# Side-chain swaps in a minibinder against bacterial thymidine kinase

The starting design was a 64-residue minibinder that laid four β-strands against bacterial thymidine kinase.

Target sequence: MAKIHFKYGAMNSGKSDTLIKTAFNYEERGLKVIVVKPKIDTKGDDLIVARGGHKRSANILADQTTNLETEILKTKNAAVVLVDEAQFLTRDQISQLFRIAKQHGISVICYGLRADFRTELFPGSERLFEVADNIEKLPTMCFCGSQAEFNTRKVNGKYVFEGDQVAIDGKDKVEYDSLCGRCYIREGGTV

Starting binder: AIFRYRGPNVFIDVYRVKRRDGTDRYMIIVEYRDRRDGRWKVKVYKPRNLREMLRELRRVLREA

Predicted starting complex, target first:
């Protein structure tokens, strides 16, 4: 029976690379893949790029009003739906993906973050923890060599621990990093 | 999170989740270091009420 999976990790966990490799493996066997990516910035980019330079276009760019059930079912005989940045989907959109798996028999693999830089669950991630059949933590490393478990935001080279959960890049340099708990607290984070 | 624990081999977070009917539900997310392969894994518990949540949390903390 088809399942919905949540594979979460910190920013440096190779989520996009894993998505691209999974898509390749399905397609190499002649199976159809649908890639979904949230439309969360002003650039509207449909490209998924891994750190090694591998890239792949999304089939569906989802805003908060997109009905994923309708869009996915336009493709006949899809074998799998791969979702990049699933943390940014709404709770209802995750429920739509659940129905794709359970009512329409199409496996769904969601890749994303667990929590924002303030250690609160993203709405999509919260719903995935509630409904996913399989949940997996992808490995990543803090710069100190310990396992990283906190996503962090840097603005102009300084760690920030307040602000909107989703930042739209403007005039500031915004970077994301992953820290173990010790480094997170040392840099000013609270739990 | 309404509760957080950080040990050398286990991280525990407890979240309160509001149901559609307005009652509270809980979610306990346990990330642990699997001794067989050294990798961090996750278990999720979804107790139905506060009493079950406290019972499960006490059990997980004893094993931490």

The binder's Met27, Ile29 and Val44 gathered around target Phe129, with binder Val42 against neighboring Ile135. Its Asp13 and Glu31 paired with target Arg114, and Glu31 also reached target Lys137 and Tyr8. All structures and binding effects here were computed, and none has been tested by experiment.

Each trial was compared with the reference, meaning the best design up to that point. Swaps always refer to the binder.

## Trial 1: Ala1Ile and Arg25Lys

The predicted effect of Ala1Ile with Arg25Lys was negative. At the binder's N-terminus, Ala1 had grazed target Glu120, while Ile1 found no lasting partner. On strand 3, Lys25 gained a salt bridge to target Glu130 where Arg25 had made no stable contact, but it also sat near the target's positive Arg91. Repulsion may have offset the attraction, though the contacts did not single out either swap.

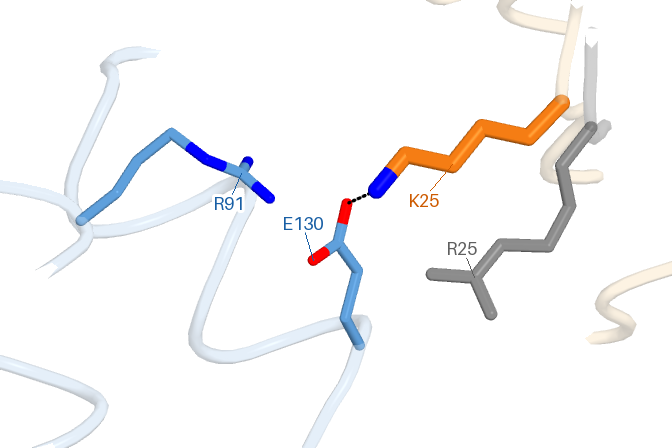
Arg25Lys near target Arg91 and Glu130, with the old side chain gray, the new one orange and target residues blue, as in all close-ups. Here and below, any dashes link polar atoms that lie close in one sampled model; the text follows the consensus of the predictions, so the two can differ.

## Trial 2: Arg4Gln and Trp40Asp

Arg4Gln and Trp40Asp were together predicted to be harmless. On strand 1, Gln4 preserved the hydrogen bond to target Thr119 but lost arginine's contact with Val191. On strand 4, Trp40 had rested against target Lys137 and Gln147, whereas Asp40 formed a salt bridge with that lysine. The binder shifted, and its Tyr15 gained a hydrogen bond to the target's Thr119 backbone. New polar contacts plausibly made up for lost packing, and the starting design remained the reference.

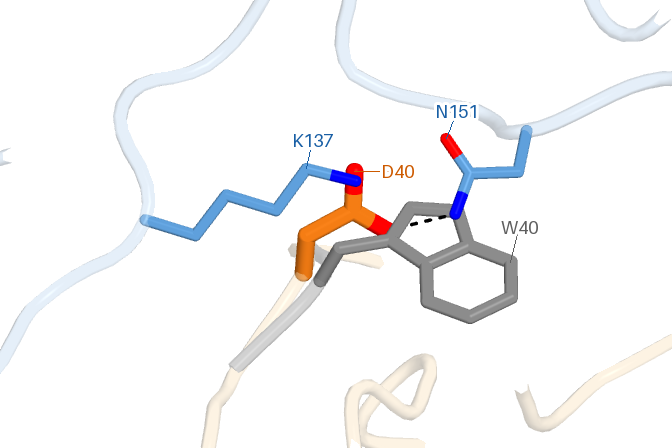
Trp40Asp with target Lys137 and Asn151, the old binder overlaid on the new pose.

## Trial 3: Pro8Ala and Phe11Asn

With Pro8Ala and Phe11Asn, predicted binding was improved. The binder's loop residue Pro8 had lacked a steady partner, and Phe11 on strand 2 had leaned against target Glu149. In a shifted pose, target Asn151 made hydrogen bonds with the binder's Asn11 and the backbones of Gly7 and Ala8, while binder Arg33 paired with Glu149.

This polar network apparently outweighed lost contacts with target Val191 and Gln147, and the approach of binder Arg6 to the similarly charged target Arg114. Both swaps were carried forward.

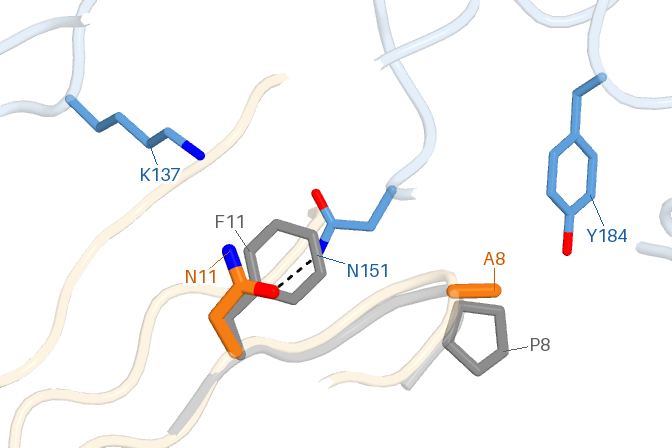
Phe11Asn and Pro8Ala with target Lys137, Asn151 and Tyr184, the old binder overlaid on the new pose.

## Trial 4: Arg25Lys and Val44Ile

Combining Arg25Lys with Val44Ile was predicted to be harmful. In the new reference, binder Arg25 bridged to target Glu130 near Arg91; Lys25 kept the bridge without that close positive neighbor. On strand 4, Ile44 added target Ile135 to valine's contact with Phe129.

Both changes looked reasonable locally, but the binder lost its backbone bonds to target Asn151 and its salt bridge to Glu149. Those distant losses may have mattered more.

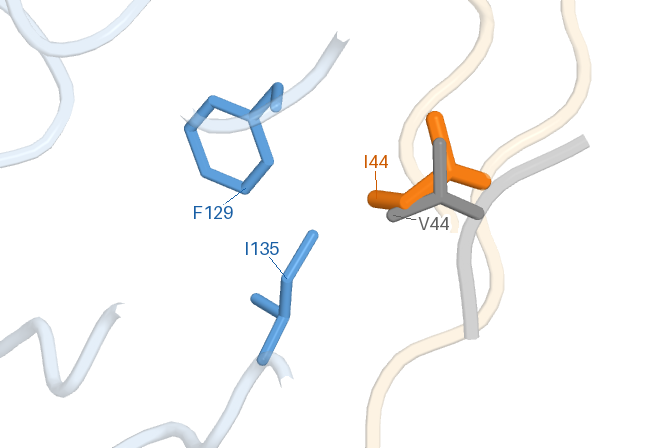
Val44Ile beside target Phe129 and Ile135.

## Trial 5: Arg4Tyr and Arg39Glu

Predicted binding was reduced by Arg4Tyr and Arg39Glu. The binder's Arg4 had lain against target Thr119, but the tyrosine met Val191 instead. On strand 4, Glu39 lost arginine's faint contact with target Gln147. The backbone bonds to target Asn151 disappeared again, as did binder Arg33's contact with target Phe150, suggesting a loosening of this whole edge.

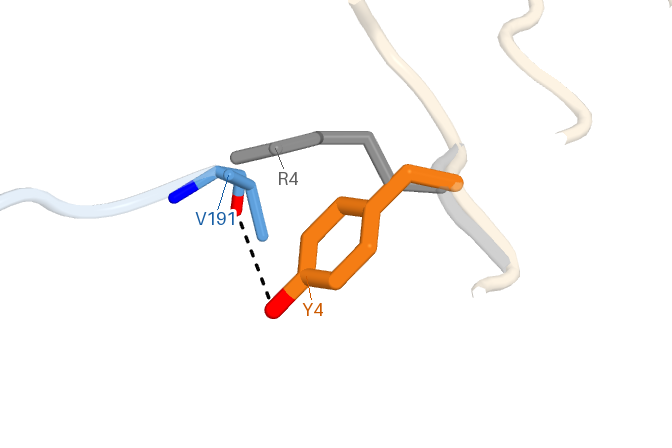
Arg4Tyr near target Val191, the old binder overlaid on the new pose.

## Trial 6: Gly7Lys and Val17Lys

Gly7Lys and Val17Lys had a positive predicted effect. On strand 1, Lys7 retained glycine's backbone bond to target Asn151 and added a side chain that reached Glu162. On strand 2, Val17 had merely touched target Glu126, while Lys17 formed a salt bridge with it, despite nearby target Arg91. Binder Ile29 also gained contact with target Leu121.

Both lysines brought positive charge toward acidic residues, so either could have helped. This design became the reference.

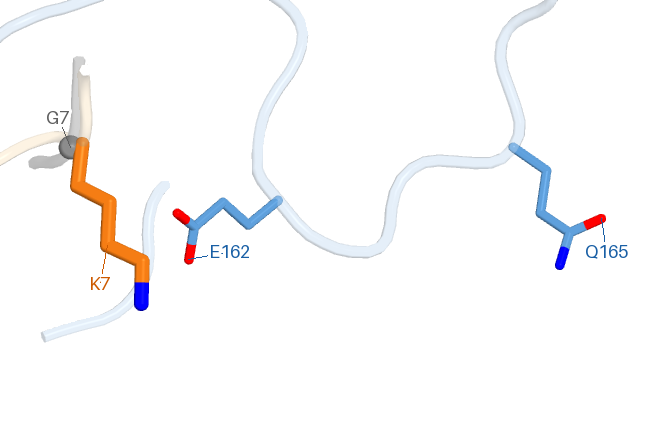
Gly7Lys with target Glu162 and Gln165.

## Trial 7: Arg4Ile and Ala8Leu

The pair Arg4Ile and Ala8Leu was predicted to be harmful. Binder Ile4 stayed against target Thr119 and added a backbone bond to Ala167. Leu8 kept alanine's contact with target Tyr184 but lost the backbone bond to Asn151, and binder Lys7 and Trp40 let go of target Glu162 and Glu149, respectively. Leucine may have been too bulky for the loop to sit as before, although its effect was not isolated.

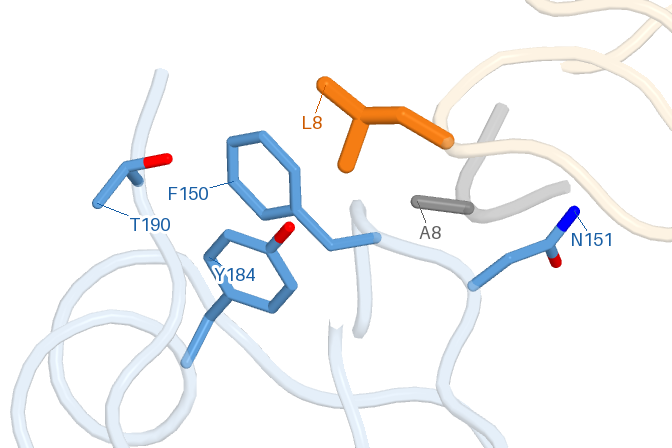
Ala8Leu among target Phe150, Asn151, Tyr184 and Thr190.

## Trial 8: Lys17Met and Arg25Glu

Predicted binding was sharply reduced with Lys17Met and Arg25Glu. The binder's Lys17 and Arg25 had formed salt bridges with target Glu126 and Glu130, respectively. Neutral Met17 could only rest against Glu126, and Glu25 placed a negative charge near both glutamates.

Binder Lys46 picked up a bridge to target Glu130, but Ile29 lost target Arg114 and Leu121. Trading two attractions for repulsion at this acidic helix was the likeliest cause.

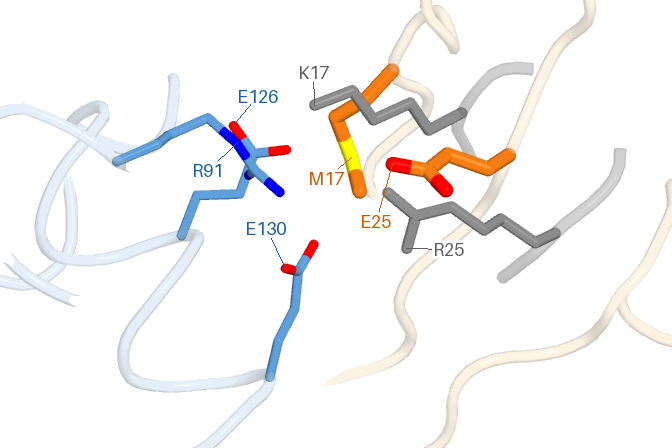
Arg25Glu and Lys17Met facing target Arg91, Glu126 and Glu130.

## Trial 9: Ala1Met and Lys46Phe

For Ala1Met with Lys46Phe, the predicted effect was negative. Binder Met1 touched target Thr119 in place of alanine's backbone hydrogen bond to Glu120. In the loop after strand 4, Phe46 lay against target Glu130, but its ring could not replace lysine's hydrogen bond to that residue's backbone. Binder Arg4 and Val42 also lost contacts. Nonpolar contact seemed a poor substitute for the two hydrogen bonds.

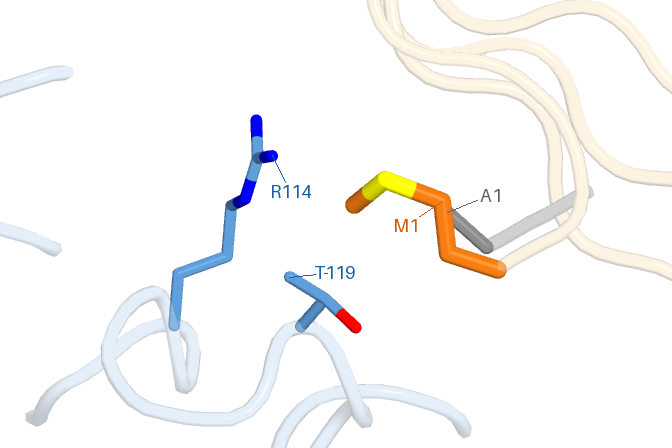
Ala1Met near target Arg114 and Thr119.

## Trial 10: Glu31Val and Val44Glu

Glu31Val and Val44Glu were predicted to be very harmful. The complex could not be modelled reliably, so only the old contacts offered clues. On strand 3, binder Glu31 had bridged target Arg114 and Lys137 and hydrogen-bonded to Tyr8, none of which a valine side chain can do. Glu44 put a charge where valine had met target Phe129, probably at a cost in shedding water. Either mismatch might have sufficed.

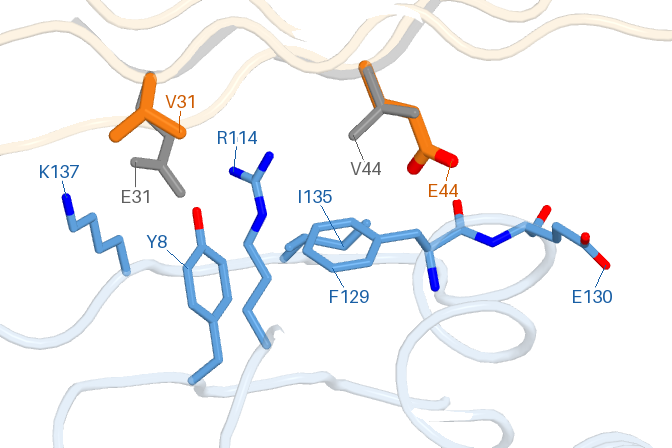
Glu31Val and Val44Glu overlaid on the earlier pose, with target Tyr8, Arg114, Phe129, Glu130, Ile135 and Lys137.

## Trial 11: Arg33Lys and Val42Asp

Arg33Lys with Val42Asp had a strongly negative predicted effect, and the binder's placement became uncertain. On strand 3, its Arg33 had paired with target Glu149 and touched Phe150, and lysine at least conserved the charge. On strand 4, Val42 had nestled against target Tyr8, Ile135 and Glu136. Aspartate was the stronger suspect, being charged in a largely nonpolar spot and poorly suited to β-strands, but it was not tried alone.

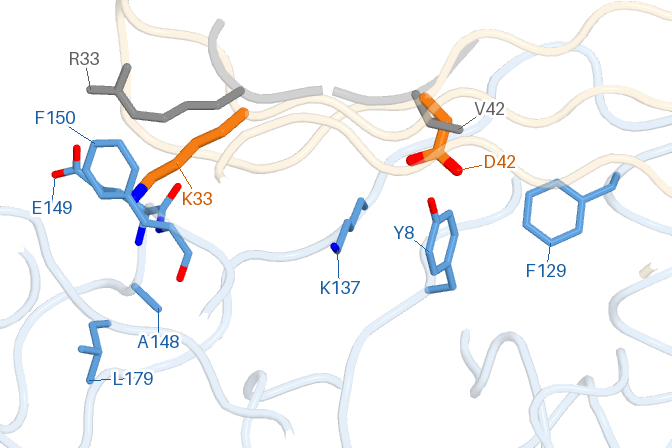
Val42Asp and Arg33Lys overlaid on the earlier pose, with target Tyr8, Phe129, Lys137, Ala148, Glu149, Phe150 and Leu179.

## Trial 12: Lys7Arg and Ala8Pro

Lys7Arg and Ala8Pro left predicted binding essentially unchanged. Binder Arg7 turned lysine's contact with target Glu162 into a salt bridge, and Pro8 touched target Phe150 as well as Tyr184. Both backbone bonds to target Asn151 survived, so proline was evidently compatible with this arrangement, and alanine may not have driven the gain in trial 3. The reference kept Lys7 and Ala8.

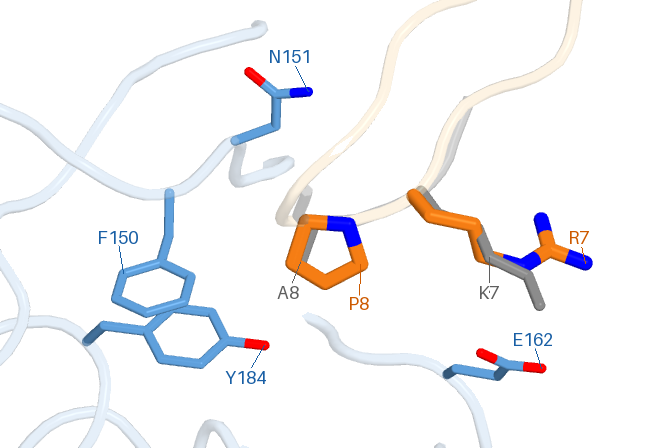
Ala8Pro and Lys7Arg with target Phe150, Asn151, Glu162 and Tyr184.

## Trial 13: Lys17Arg and Lys46Gln

Lys17Arg and Lys46Gln were predicted to be helpful. Binder Arg17 maintained the salt bridge to target Glu126 without lysine's closeness to Arg91. Gln46 kept the hydrogen bond to the target's Glu130 backbone and also settled against that residue.

Binder Trp40 gained contact with target Lys137, while Ala1 lost its hydrogen bond and Val42 touched fewer residues. Less repulsion and a closer fit along the helix could explain the net gain. Both swaps entered the reference.

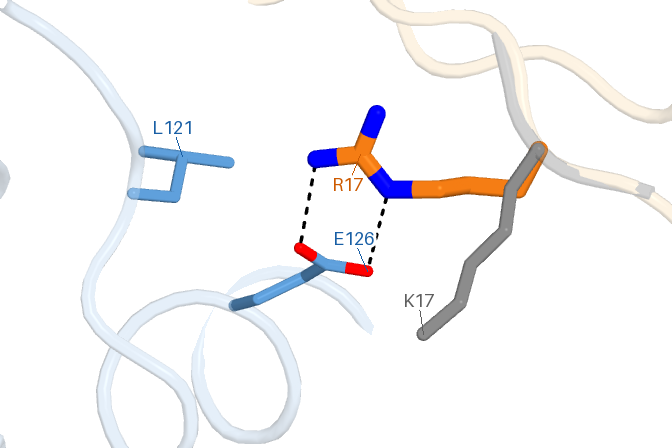
Lys17Arg with target Leu121 and Glu126, the old binder overlaid on the new pose.

## Trial 14: Arg6Tyr and Val42Leu

The predicted effect of Arg6Tyr and Val42Leu was strongly negative. On strand 1, Arg6 had no regular partner, while Tyr6 reached target Arg153 and Tyr176. Leu42 touched target Tyr8 and Phe129 in addition to valine's Ile135. These extra contacts did not explain the drop, though leucine's different shape may have crowded the site.

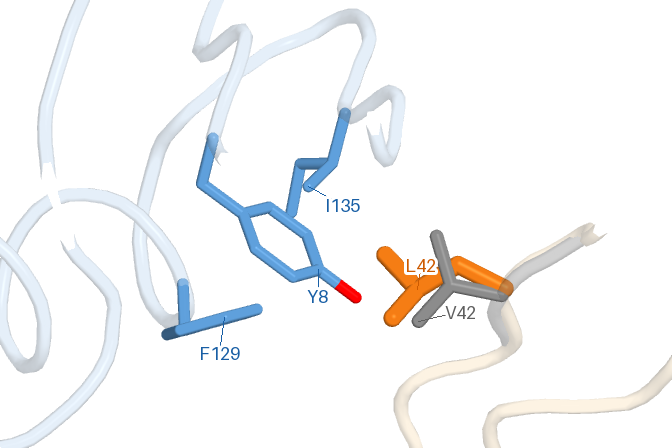
Val42Leu with target Tyr8, Phe129 and Ile135, the old binder overlaid on the new pose.

## Trial 15: Arg17Leu and Gln46Asn

Arg17Leu with Gln46Asn greatly reduced predicted binding. Binder Leu17 touched target Glu126 but could form no salt bridge, and the shorter Asn46 only brushed target Glu130, losing the hydrogen bond. Binder Arg25 gained a bridge to Glu126, yet Ile29 again lost target Arg114 and Leu121. The resemblance to trial 8 suggested that a positive charge at position 17 helped seat the neighboring strand.

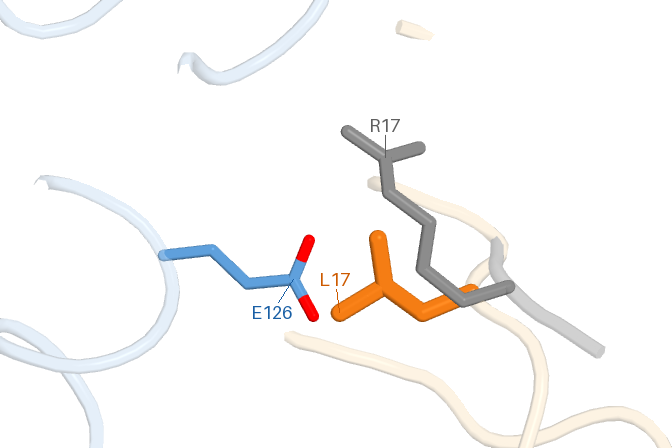
Arg17Leu beside target Glu126, the old binder overlaid on the new pose.

## What this target wants from a binder

The best design came from trial 13 and carried Gly7Lys, Pro8Ala, Phe11Asn, Val17Arg and Lys46Gln. Its predicted binding was greatly improved over the start, and its interface was modelled with confidence.

Final binder: AIFRYRKANVNIDVYRRKRRDGTDRYMIIVEYRDRRDGRWKVKVYQPRNLREMLRELRRVLREA

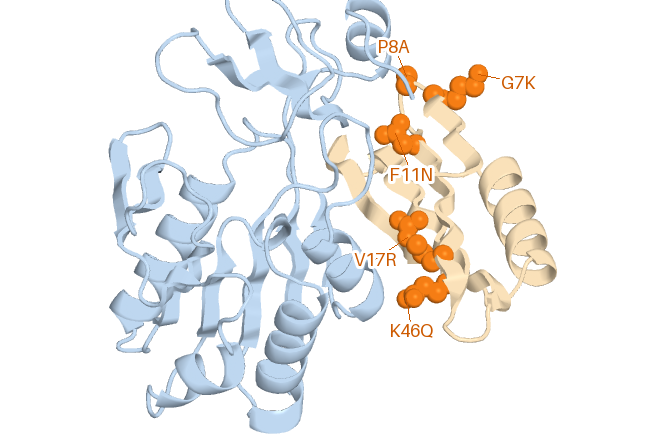
The whole final complex, with the target pale blue, the binder pale orange and side chains that differ from the start as orange spheres.

The predictions favored a nonpolar center, with binder Met27, Ile29 and Val44 around target Phe129, and Val42 against Ile135. On one side, acidic binder Asp13 and Glu31 met the target's basic patch of Arg114 and Lys137, supported by Tyr15 and Trp40. On the other, binder Arg17 and Arg25 matched target Glu126 and Glu130.

At the edges, the models favored hydrogen-bond donors with enough reach: binder Gln46 for the target's Glu130 backbone and Arg4 for Thr119. Bonds to target Asn151 accompanied an earlier gain but were not among the final design's steady contacts, so their importance was less certain.

With the caveat that every swap came paired with another, the predictions argued against charged or larger residues at binder positions 42 and 44, removing the charge at 17 or 31, an acid at 25, and phenylalanine or asparagine at 46. Matching charges and preserving the central fit generally fared better than adding nonpolar bulk.